Nanobody design against a halobacterial aminoglycoside 3-N-acetyltransferase

The starting design was a nanobody that sat against aminoglycoside 3-N-acetyltransferase from Halobacteria through its CDR2 and CDR3 loops. All structures and binding effects described here were computed, not measured, and remain predictions however plausible they seem.

Target sequence: MSLSQDELRAGLRGLGLESGSRVVVHSSLSSLGRIEGGAETVVSALLDAVGSDGTVAVPAFTRYDEPYDPDESPSMTGAVTEALRRRDGAVRSPHPTKSIAVIGPDADALVADHAPANSIGPGSPLHRLLDRDGRVLLLGVDHTANSAIHVAERLANVSYRDQTAWTETTIDGSIESVEVNRVHCSRGFEVVRPLADHAGIVSRGEIGRANARLLDGHALLSVVVELLEADPGALLCSVPDCDRCQYARERIADTD

Starting nanobody, numbered sequentially along the chain: EVQLLESGGGLVQPGGSLRLSCAASGRTDDINGTGWFRQAPGKGREFVATILPEIDYTYYGDSVKGRFTISRDNSKNTAYLQMNSLRAEDTAVYYCAAWVHVYDEPDDADDVDYWGQGTQVTVSS

In silico complex, binder last:
């Protein structure tokens, strides 16, 4: 049995999305089960749920080893994000690896000035959305997909800084080299789940076969900042070979 | 949990072809992507190819573009790597990889969640 657009919209509304809502969506299309029309139908349901005055944003991240073209580069962060990026009316930020695609009345303001050195930090498009009473939707994924948590790392001023890498972007038809920040490992981010639950900031439901979580952006950032102020290493993963988390632990140890 | 089982490795002459298979079992509904990495003696793991079936996307490392093709059979939960025009430099253990989480570093191979045991490919005259 396949889910329809109306069934998806009803589930999203039941979760708490309303006309005028601003939401960033992290998703797994396969987690939902069979959908009539696939990812395009999920995008249509999201847009229908928030209405013409609402805003839907997605991480439309791209590879470091291909030149970024905001018009052509596919999103690597899930089928729903690629579908939204391709939709008429979508605008895409210029960050060469961590672009955000947005549909909504404030989309141009959200994507503006996405500096290469600031993919997901204070003043980035994602942070701007959360500052405008934006919410985070985890649709069939957990906090390891939740890019908003990177904003909290920068707000908490943890001693491990984003590393950098060189990549290429397209400017006026020409390929240019640019240095971008690389965000830290998100594999450990699900530690946020019990804290967000305890804070009472999570709306939960099932949409299709997927568990879904809708979280207030300001409250999420506050919970994670408080966690990091108590334990700067709280978000780091336990994988012994994770170079990013090893680097982070070394930075934390140096500040003790 | 996801288990990955590679097959199809072996000995082949330069210019020849092999097809590797990676059969996935367990909680395969959570898989966002499947790919291949390889490791030659004394070297680190090198990215070979990735397929992201939900967006019908394939991606290849520079050293194999044009010679290797990744594909998937949805009915068998199996990914394939067709390796053509093989060279001595392709000699390696080939590992199937699965990507089950949506990470914010989609081109970072360090985020692989499950690995297969590996299958040896030897290209020798």
């Amino acid at each position: 049995m396949s889910l329809s657009q109306d069934e998806l919209r009803a589930g999203l509304r039941g979760l708490g999305l309303e006309s005028g809502s601003r939401v960033v969506v992290h998703s797994s299309l396969s987690s939902l089960g069979r959908i009539e029309g696939g990812a395009e139908t999920v995008v249509s349901a999201l847009l229908d749920a928030v209405g013409s005055d609402g805003t839907v944003a997605v991480p439309a991240f791209t590879r470091y080893d291909e030149p970024y073209d905001p018009d052509e580069s596919p999103s690597m962060t899930g089928a729903v994000t690629e579908a939204l990026r391709r939709r008429d009316g979508a605008v895409r930020s210029p960050h060469p690896t961590k672009s955000i695609a947005v549909i909504g009345p404030d989309a141009d303001a959200l994507v503006a000035d996405h500096a290469p050195a600031n993919s997901i930090g204070p003043g980035s498009p994602l942070h701007r959305l959360l500052d405008r009473d934006g919410r985070v939707l985890l649709l069939g994924v957990d906090h390891t997909a939740n890019s908003a948590i990177h904003v909290a790392e920068r707000l908490a001023n943890v001693s491990y800084r984003d590393q950098t890498a060189w990549t290429e972007t397209t400017i006026d038809g020409s390929i240019e080299s640019v240095e971008v920040n690389r965000v830290h490992c998100s594999r450990g981010f699900e530690v946020v789940r019990p804290l967000a639950d305890h804070a009472g900031i999570v709306s939960r439901g099932e949409i299709g076969r997927a568990n879904a979580r809708l979280l207030d952006g300001h409250a999420l950032l506050s919970v994670v900042v408080e966690l990091l102020e108590a334990d700067p290493g709280a978000l780091l993963c336990s994988v012994p070979d994770c170079d990013r988390c090893q680097y982070a632990r070394e930075r934390i140890a140096d500040t003790d | 949990e996801v288990q990955l089982l590679e097959s199809g490795g072996g000995l082949v002459q330069p210019g020849g072809s092999l097809r590797l298979s990676c059969a996935a079992s367990g909680r395969t509904d959570d898989i966002n992507g499947t790919g291949w990495f390889r490791q030659a003696p004394g070297k680190g793991r090198e990215f070979v190819a990735t397929i992201l079936p939900e967006i019908d996307y394939t991606y290849y490392g520079d050293s194999v573009k044009g010679r290797f093709t990744i594909s998937r059979d949805n009915s068998k939960n199996t990914a394939y790597l067709q390796m053509n025009s093989l060279r001595a430099e392709d000699t390696a253990v080939y590992y199937c990889a699965a990507w089950v989480h949506v990470y914010d570093e989609p081109d970072d191979a360090d985020d692989v969640d499950y690995w297969g045991q590996g299958t040896q490919v030897t290209v020798s005259s």

In CDR2, I55 rested on target A79 and E82, Y57 on target P74 and M76, and Y59 on target R63, D65 and E66. In CDR3, V102 lay against target T77 and A145, Y103 against target R187, D104 against target F61, and P106 against target M76. This acidic loop also formed salt bridges: E105 with target K98, D108 with target R182 and R244, D111 with target R244, and D113 with target R187. Each round applied swaps to the parent, the best design up to that point.

1. I55L/Y57R/Y103E ranked better than the start and became the parent. In CDR2, L55 kept target A79 and exchanged E82 for M76 and G78. R57 stayed on target P74, adding a hydrogen bond to the S75 backbone and a salt bridge with E82. In CDR3, position 103 moved from target R187 to F61 and T77. Binder H101 also settled on target T144 and A145, while binder Y59 traded target D65 and E66 for M76. The gain could not be assigned to any single swap.

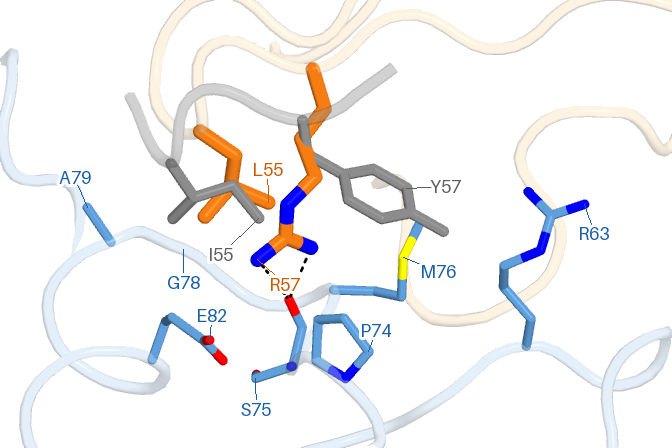
I55L and Y57R near target P74, S75, M76, G78, A79 and E82, with old side chains gray, new ones orange and target residues blue. These views use one predicted model apiece and draw its polar contacts as dashes; a bond that most other predictions lack is treated as absent in the text.

2. L52F/L55Y/P106K was strongly disfavored by the calculation. In the parent, L52 grazed target M76, L55 fitted against target M76, G78 and A79, and P106 lay on target R63 and M76. The variant could not be placed reliably. Aromatic rings may have crowded CDR2, or lysine may have been repelled by target R63.

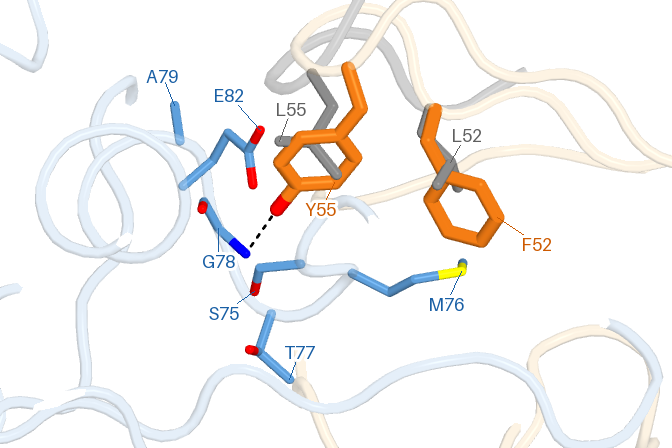
L55Y and L52F beside target S75 through A79 and E82.

3. V100K produced a large increase in predicted affinity and was carried forward. The valine in CDR3 had only brushed target T144, whereas lysine formed a salt bridge with target D142. As the only swap, it earned the credit, probably because its length and positive charge let it engage a carboxylate that valine could not use.

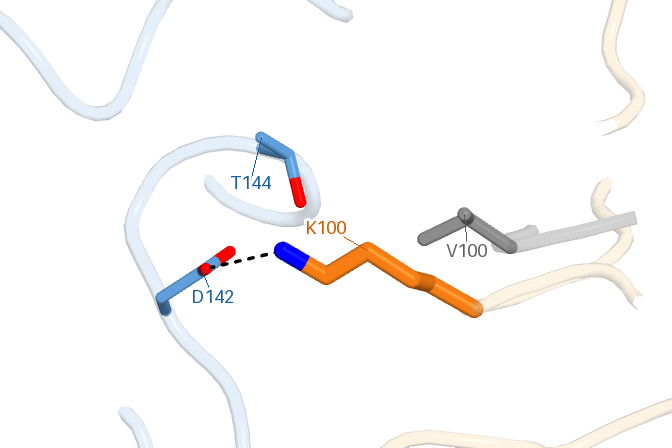
V100K with target D142 and T144.

4. P53V/E54D/E103I/D111E ranked far worse than the parent. V53 made only glancing contact with target S30. D54 kept hydrogen bonds to target L29 and S30 but lost the glutamate's hold on A79. I103 gave up packing on target F61 and T77, and position 111 exchanged its salt bridge with target R244 for a backbone hydrogen bond to R187. The losses at 54 and 103 were plausible causes, though this round did not separate them.

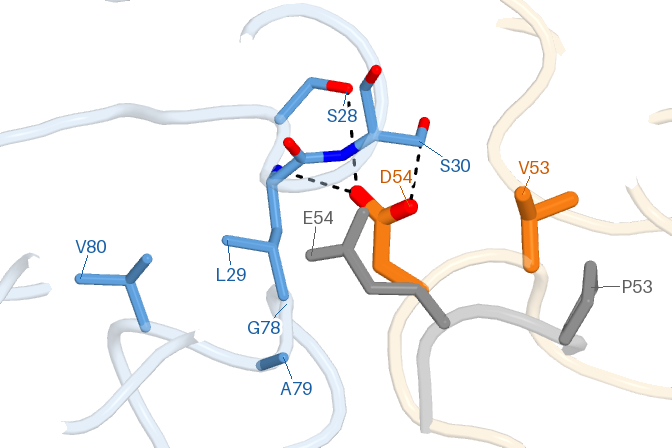
E54D and P53V among target S28 to S30 and G78 to V80.

5. D108E left predicted affinity about the same, and the parent was retained. By this stage D108 in CDR3 scarcely reached target R182, and glutamate found no lasting partner. Binder H101 gained contact with target V141, without evident benefit. A peripheral position apparently accepted either acid.

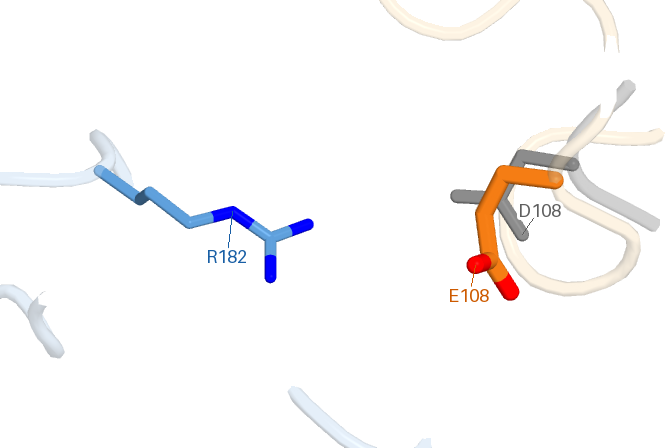
D108E shown with target R182.

6. R57K/D108V/V112R was predicted to bind much more weakly. The parent's R57 lay on target P74 and hydrogen-bonded to the S75 backbone, although its bridge to E82 was no longer present. D108 and V112 only skimmed target R182 and R187, respectively. No dependable arrangement emerged for the variant. Lysine may have been a poor substitute for arginine's flat guanidinium group, and a less negative CDR3 may have suited the target's arginines less well.

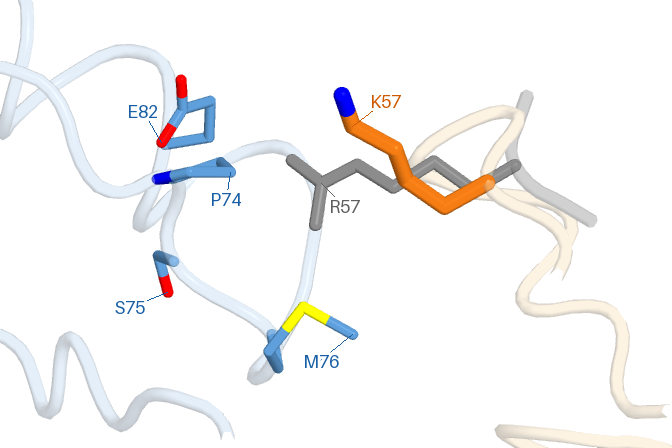
R57K next to target P74, S75, M76 and E82.

7. With E54D/E103L/D111E, predicted affinity decreased sharply. The swaps altered residues that had held the target backbone at L29, S30 and A79 (E54), packed against target F61 and T77 (E103), and paired with target R244 (D111). The variant's placement was too uncertain to show what survived. The result echoed round 4 and showed that such a drop did not require P53V.

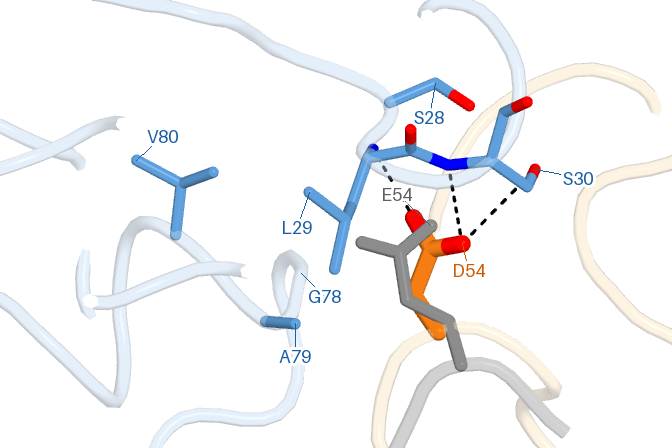
E54D with target S28, L29, S30, G78, A79 and V80.

8. D29Y/D104E/P106H/D108W ranked worse and was set aside. In CDR1, previously unengaged position 29 now reached target S28, S31 and G140. E104 kept the bridge to target K98 and added R244 but left Y64. H106 moved from target R63 and M76 to Y64 and the W166 backbone, and W108 lay on target R63. Meanwhile, binder L55 lost target A79, binder Y59 lost target R63, and binder H101 lost its hydrogen bond to target T144. The new contacts seemingly did not repay the disturbance to established ones.

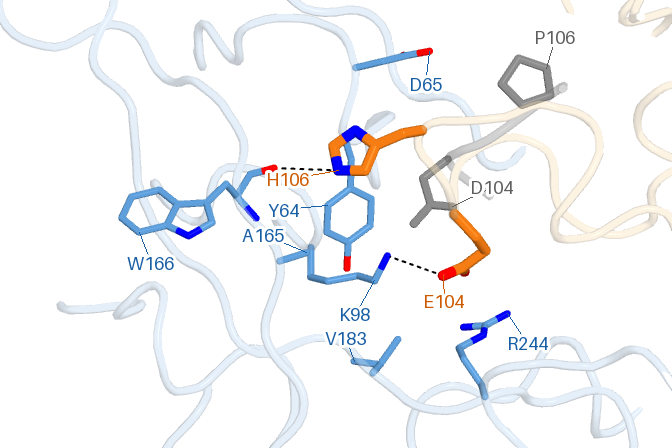
D104E and P106H amid target Y64, D65, K98, W166 and R244.

9. The calculation heavily disfavored L55Y/R57G/K100S/D113P. It yielded no trustworthy binding geometry, so only the parent's contacts offered clues. Serine could not preserve the K100 salt bridge with target D142, and glycine removed the side chain that met target P74 and S75. Tyrosine added bulk near target G78, while proline constrained the backbone at a position only lightly touching target R187. Given round 3, losing K100 probably contributed.

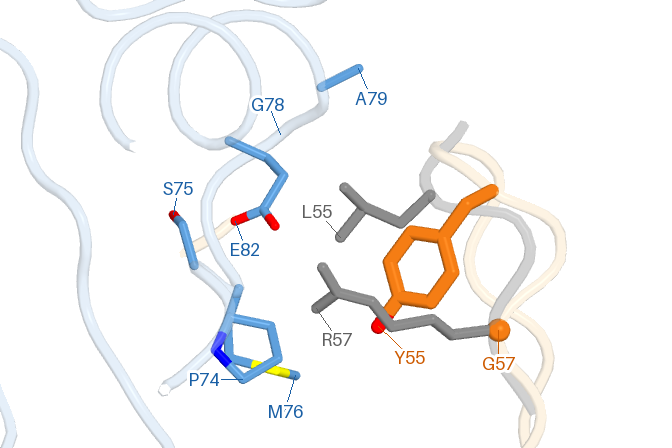
L55Y and R57G overlaid on the parent's pose, with target P74, S75, M76, G78, A79 and E82.

10. E54D alone was predicted to destabilize the complex greatly. Glutamate in CDR2 had spanned two target segments, hydrogen-bonding to the backbone of L29, S30 and A79 and packing against L29 and A79. Aspartate bonded only to target L29 and S30 and lost the packing. With charge unchanged, the likely cause was reach: a side chain shorter by one methylene no longer linked both segments. This swap could have accounted for much of the decline in rounds 4 and 7.

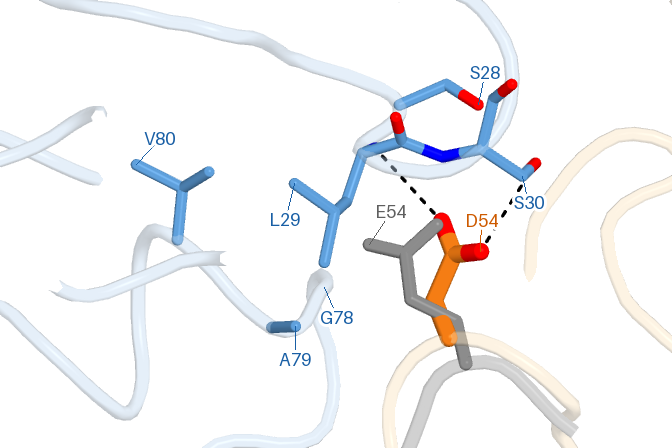
E54D alongside the target segments S28 to S30 and G78 to V80.

11. E54D/L55V/P106V ranked far below the parent. No reliable pose was available to compare with the old contacts of L55 on target M76, G78 and A79, or of P106 on target R63 and M76. Since shortening E54 had been so costly by itself, the round revealed little about either valine.

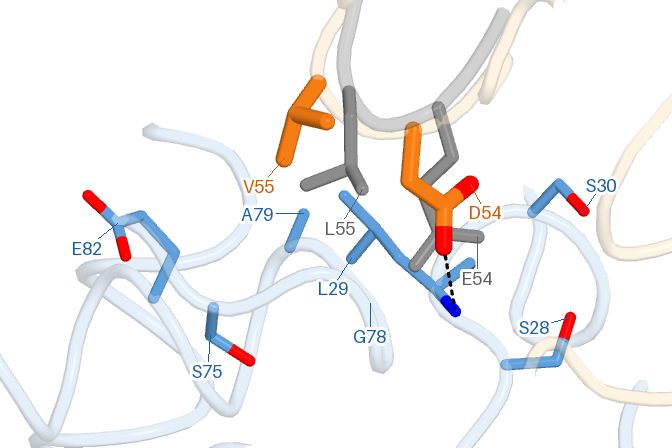
E54D and L55V near target L29, S30, S75, G78, A79 and E82.

12. A109S made essentially no difference to predicted binding and was not adopted in this round. Neither alanine nor serine at this CDR3 position had a persistent contact with the target, so the added hydroxyl presumably had nothing to engage.

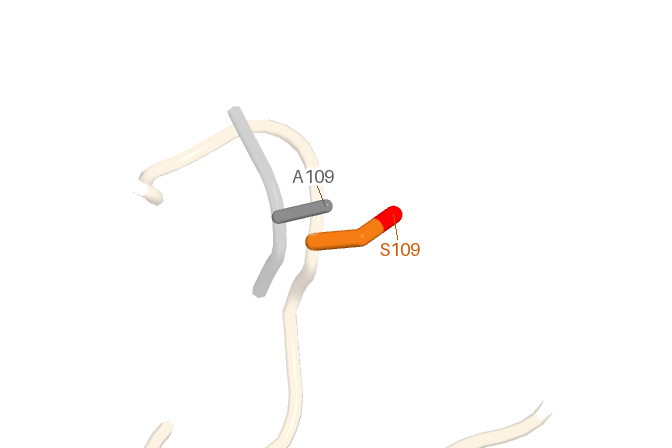
A109S, with no target residue near enough to be drawn.

13. Y59N/D104S/E105Y/D110M caused a large decrease in predicted affinity. N59 kept target R63 but lost M76, and S104 lost both the packing on target Y64 and the salt bridge with K98. Y105 replaced a bridge to target R182 with packing on R63 and M76. M110 kept its backbone hydrogen bond to target R187, lay against R244 and removed a negative charge near D243. The nanobody also shifted, and its H101 came off target T144 and A145. Any relief of repulsion was apparently outweighed by these losses.

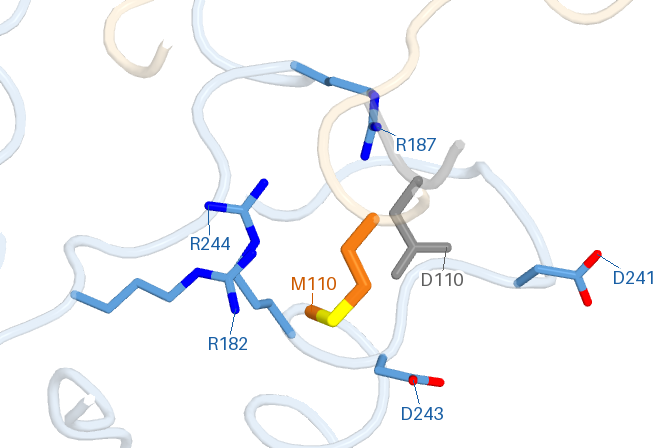
D110M with target R182, R187, D241, D243 and R244.

14. N32D/E105D/P106V/A109S was predicted to bind more tightly and became the new parent. D105 gave up the glutamate's bridge to target R182, instead resting on Y64 and hydrogen-bonding to its backbone, despite the nearby negative charge of target D65. V106 touched target R63 and M76 more lightly than proline had, and binder H101 gained target V141. Positions 32 in CDR1 and 109 in CDR3 had no steady contact before or after. The new fit at 105 may have helped, but no variant isolated it, and the contacts did not fully explain the gain.

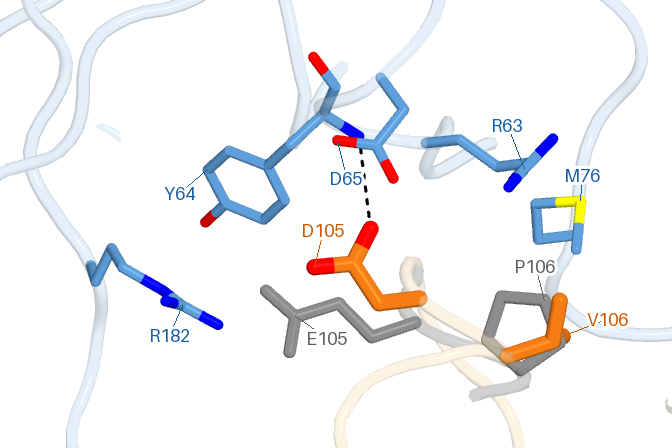
E105D and P106V beside target R63, Y64, D65, M76 and R182.

15. D30E/L55V/E103I/D111E ranked much worse than the new parent. Binder position 30 stayed unengaged. V55 retained target G78 but lost M76 and A79, while I103 left target F61 and T77 for a faint contact with M76. E111 gained a salt bridge with target R244, but binder D113 lost its own with target R187, and binder R57 and D105 lost their hydrogen bonds to the target backbone. The beta-branched side chains at 55 and 103 may have fitted poorly and loosened their neighbors.

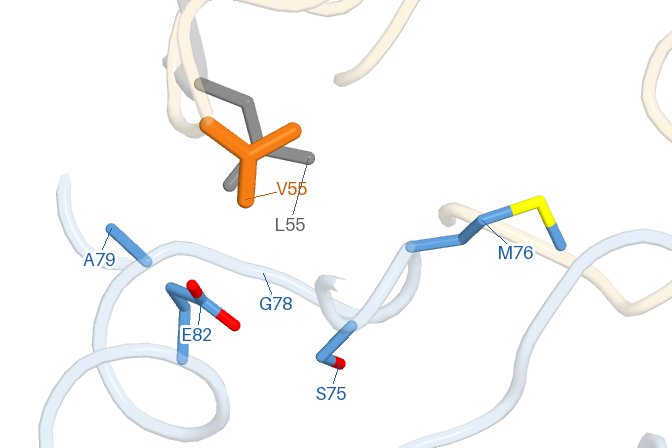
L55V with target S75, M76, G78, A79 and E82.

16. E103V/D111Y/D113E was strongly disfavored by the calculation, leaving the parent in place. V103 lost target F61 and hardly reached T77, Y111 only grazed target S186, R187 and R244, and E113 lost the bridge to target R187. Binder D108 and D110 gained bridges to target R244, but binder H101 lost packing on target T144, and binder D104 and D105 each lost a contact with target Y64. Peripheral charge pairs apparently could not compensate for a looser center.

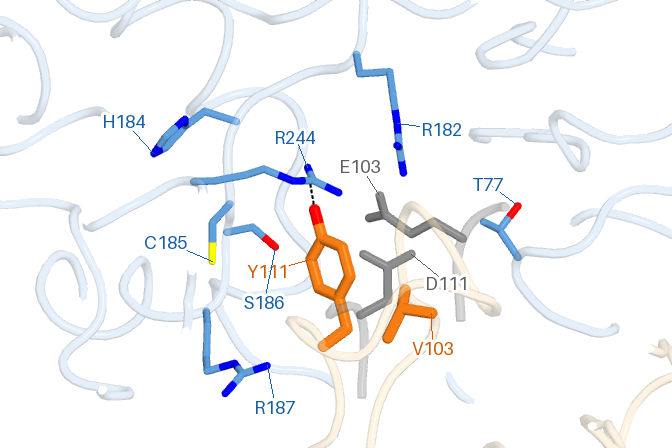
E103V and D111Y with target T77, R182, S186, R187 and R244.

The best design came from round 14. It carried N32D/I55L/Y57R/V100K/Y103E/E105D/P106V/A109S and ranked far better than the start, with a confidently predicted interface.

Final sequence: EVQLLESGGGLVQPGGSLRLSCAASGRTDDIDGTGWFRQAPGKGREFVATILPELDRTYYGDSVKGRFTISRDNSKNTAYLQMNSLRAEDTAVYYCAAWKHVEDDVDDSDDVDYWGQGTQVTVSS

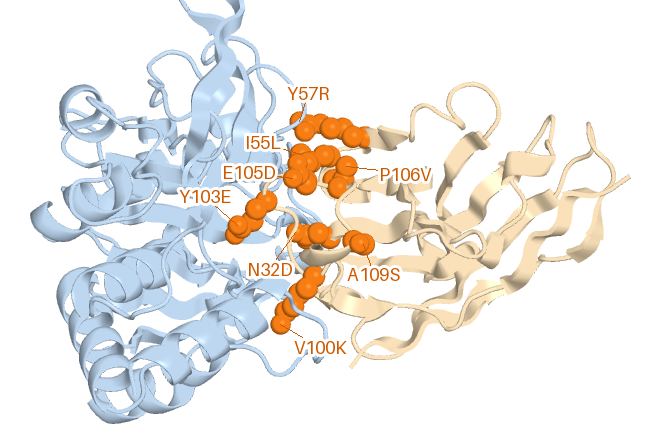
The whole final complex, with the target pale blue, the binder pale orange and side chains that differ from the start as orange spheres.

The predictions most clearly favored two binder side chains, each tested alone: a glutamate at 54, long enough to link the target backbone at L29 and S30 with A79, and a lysine at 100 to pair with target D142. Support for the rest came from grouped swaps and modelled contacts. In CDR2, the favored design placed leucine at 55 on target M76, G78 and A79, arginine at 57 on target P74 and S75, and tyrosine at 59 on target R63 and M76.

In CDR3, it set H101 against target V141, T144 and A145, V102 against target M76, and E103 against target F61 and T77. Aspartates at 104, 107 and 113 met target K98, R63 and R187, respectively, while D105 engaged target Y64 and the binder backbone at 110 and 112 held target R187. Conservative swaps at 108 and 109 were neutral.

The calculation disfavored shortening E54, along with every combination that put an aliphatic residue at 103, put tyrosine or valine at 55, or replaced R57 or D104. Overall, it favored side chains of suitable reach and charge over added bulk or new contacts that came at the expense of existing ones.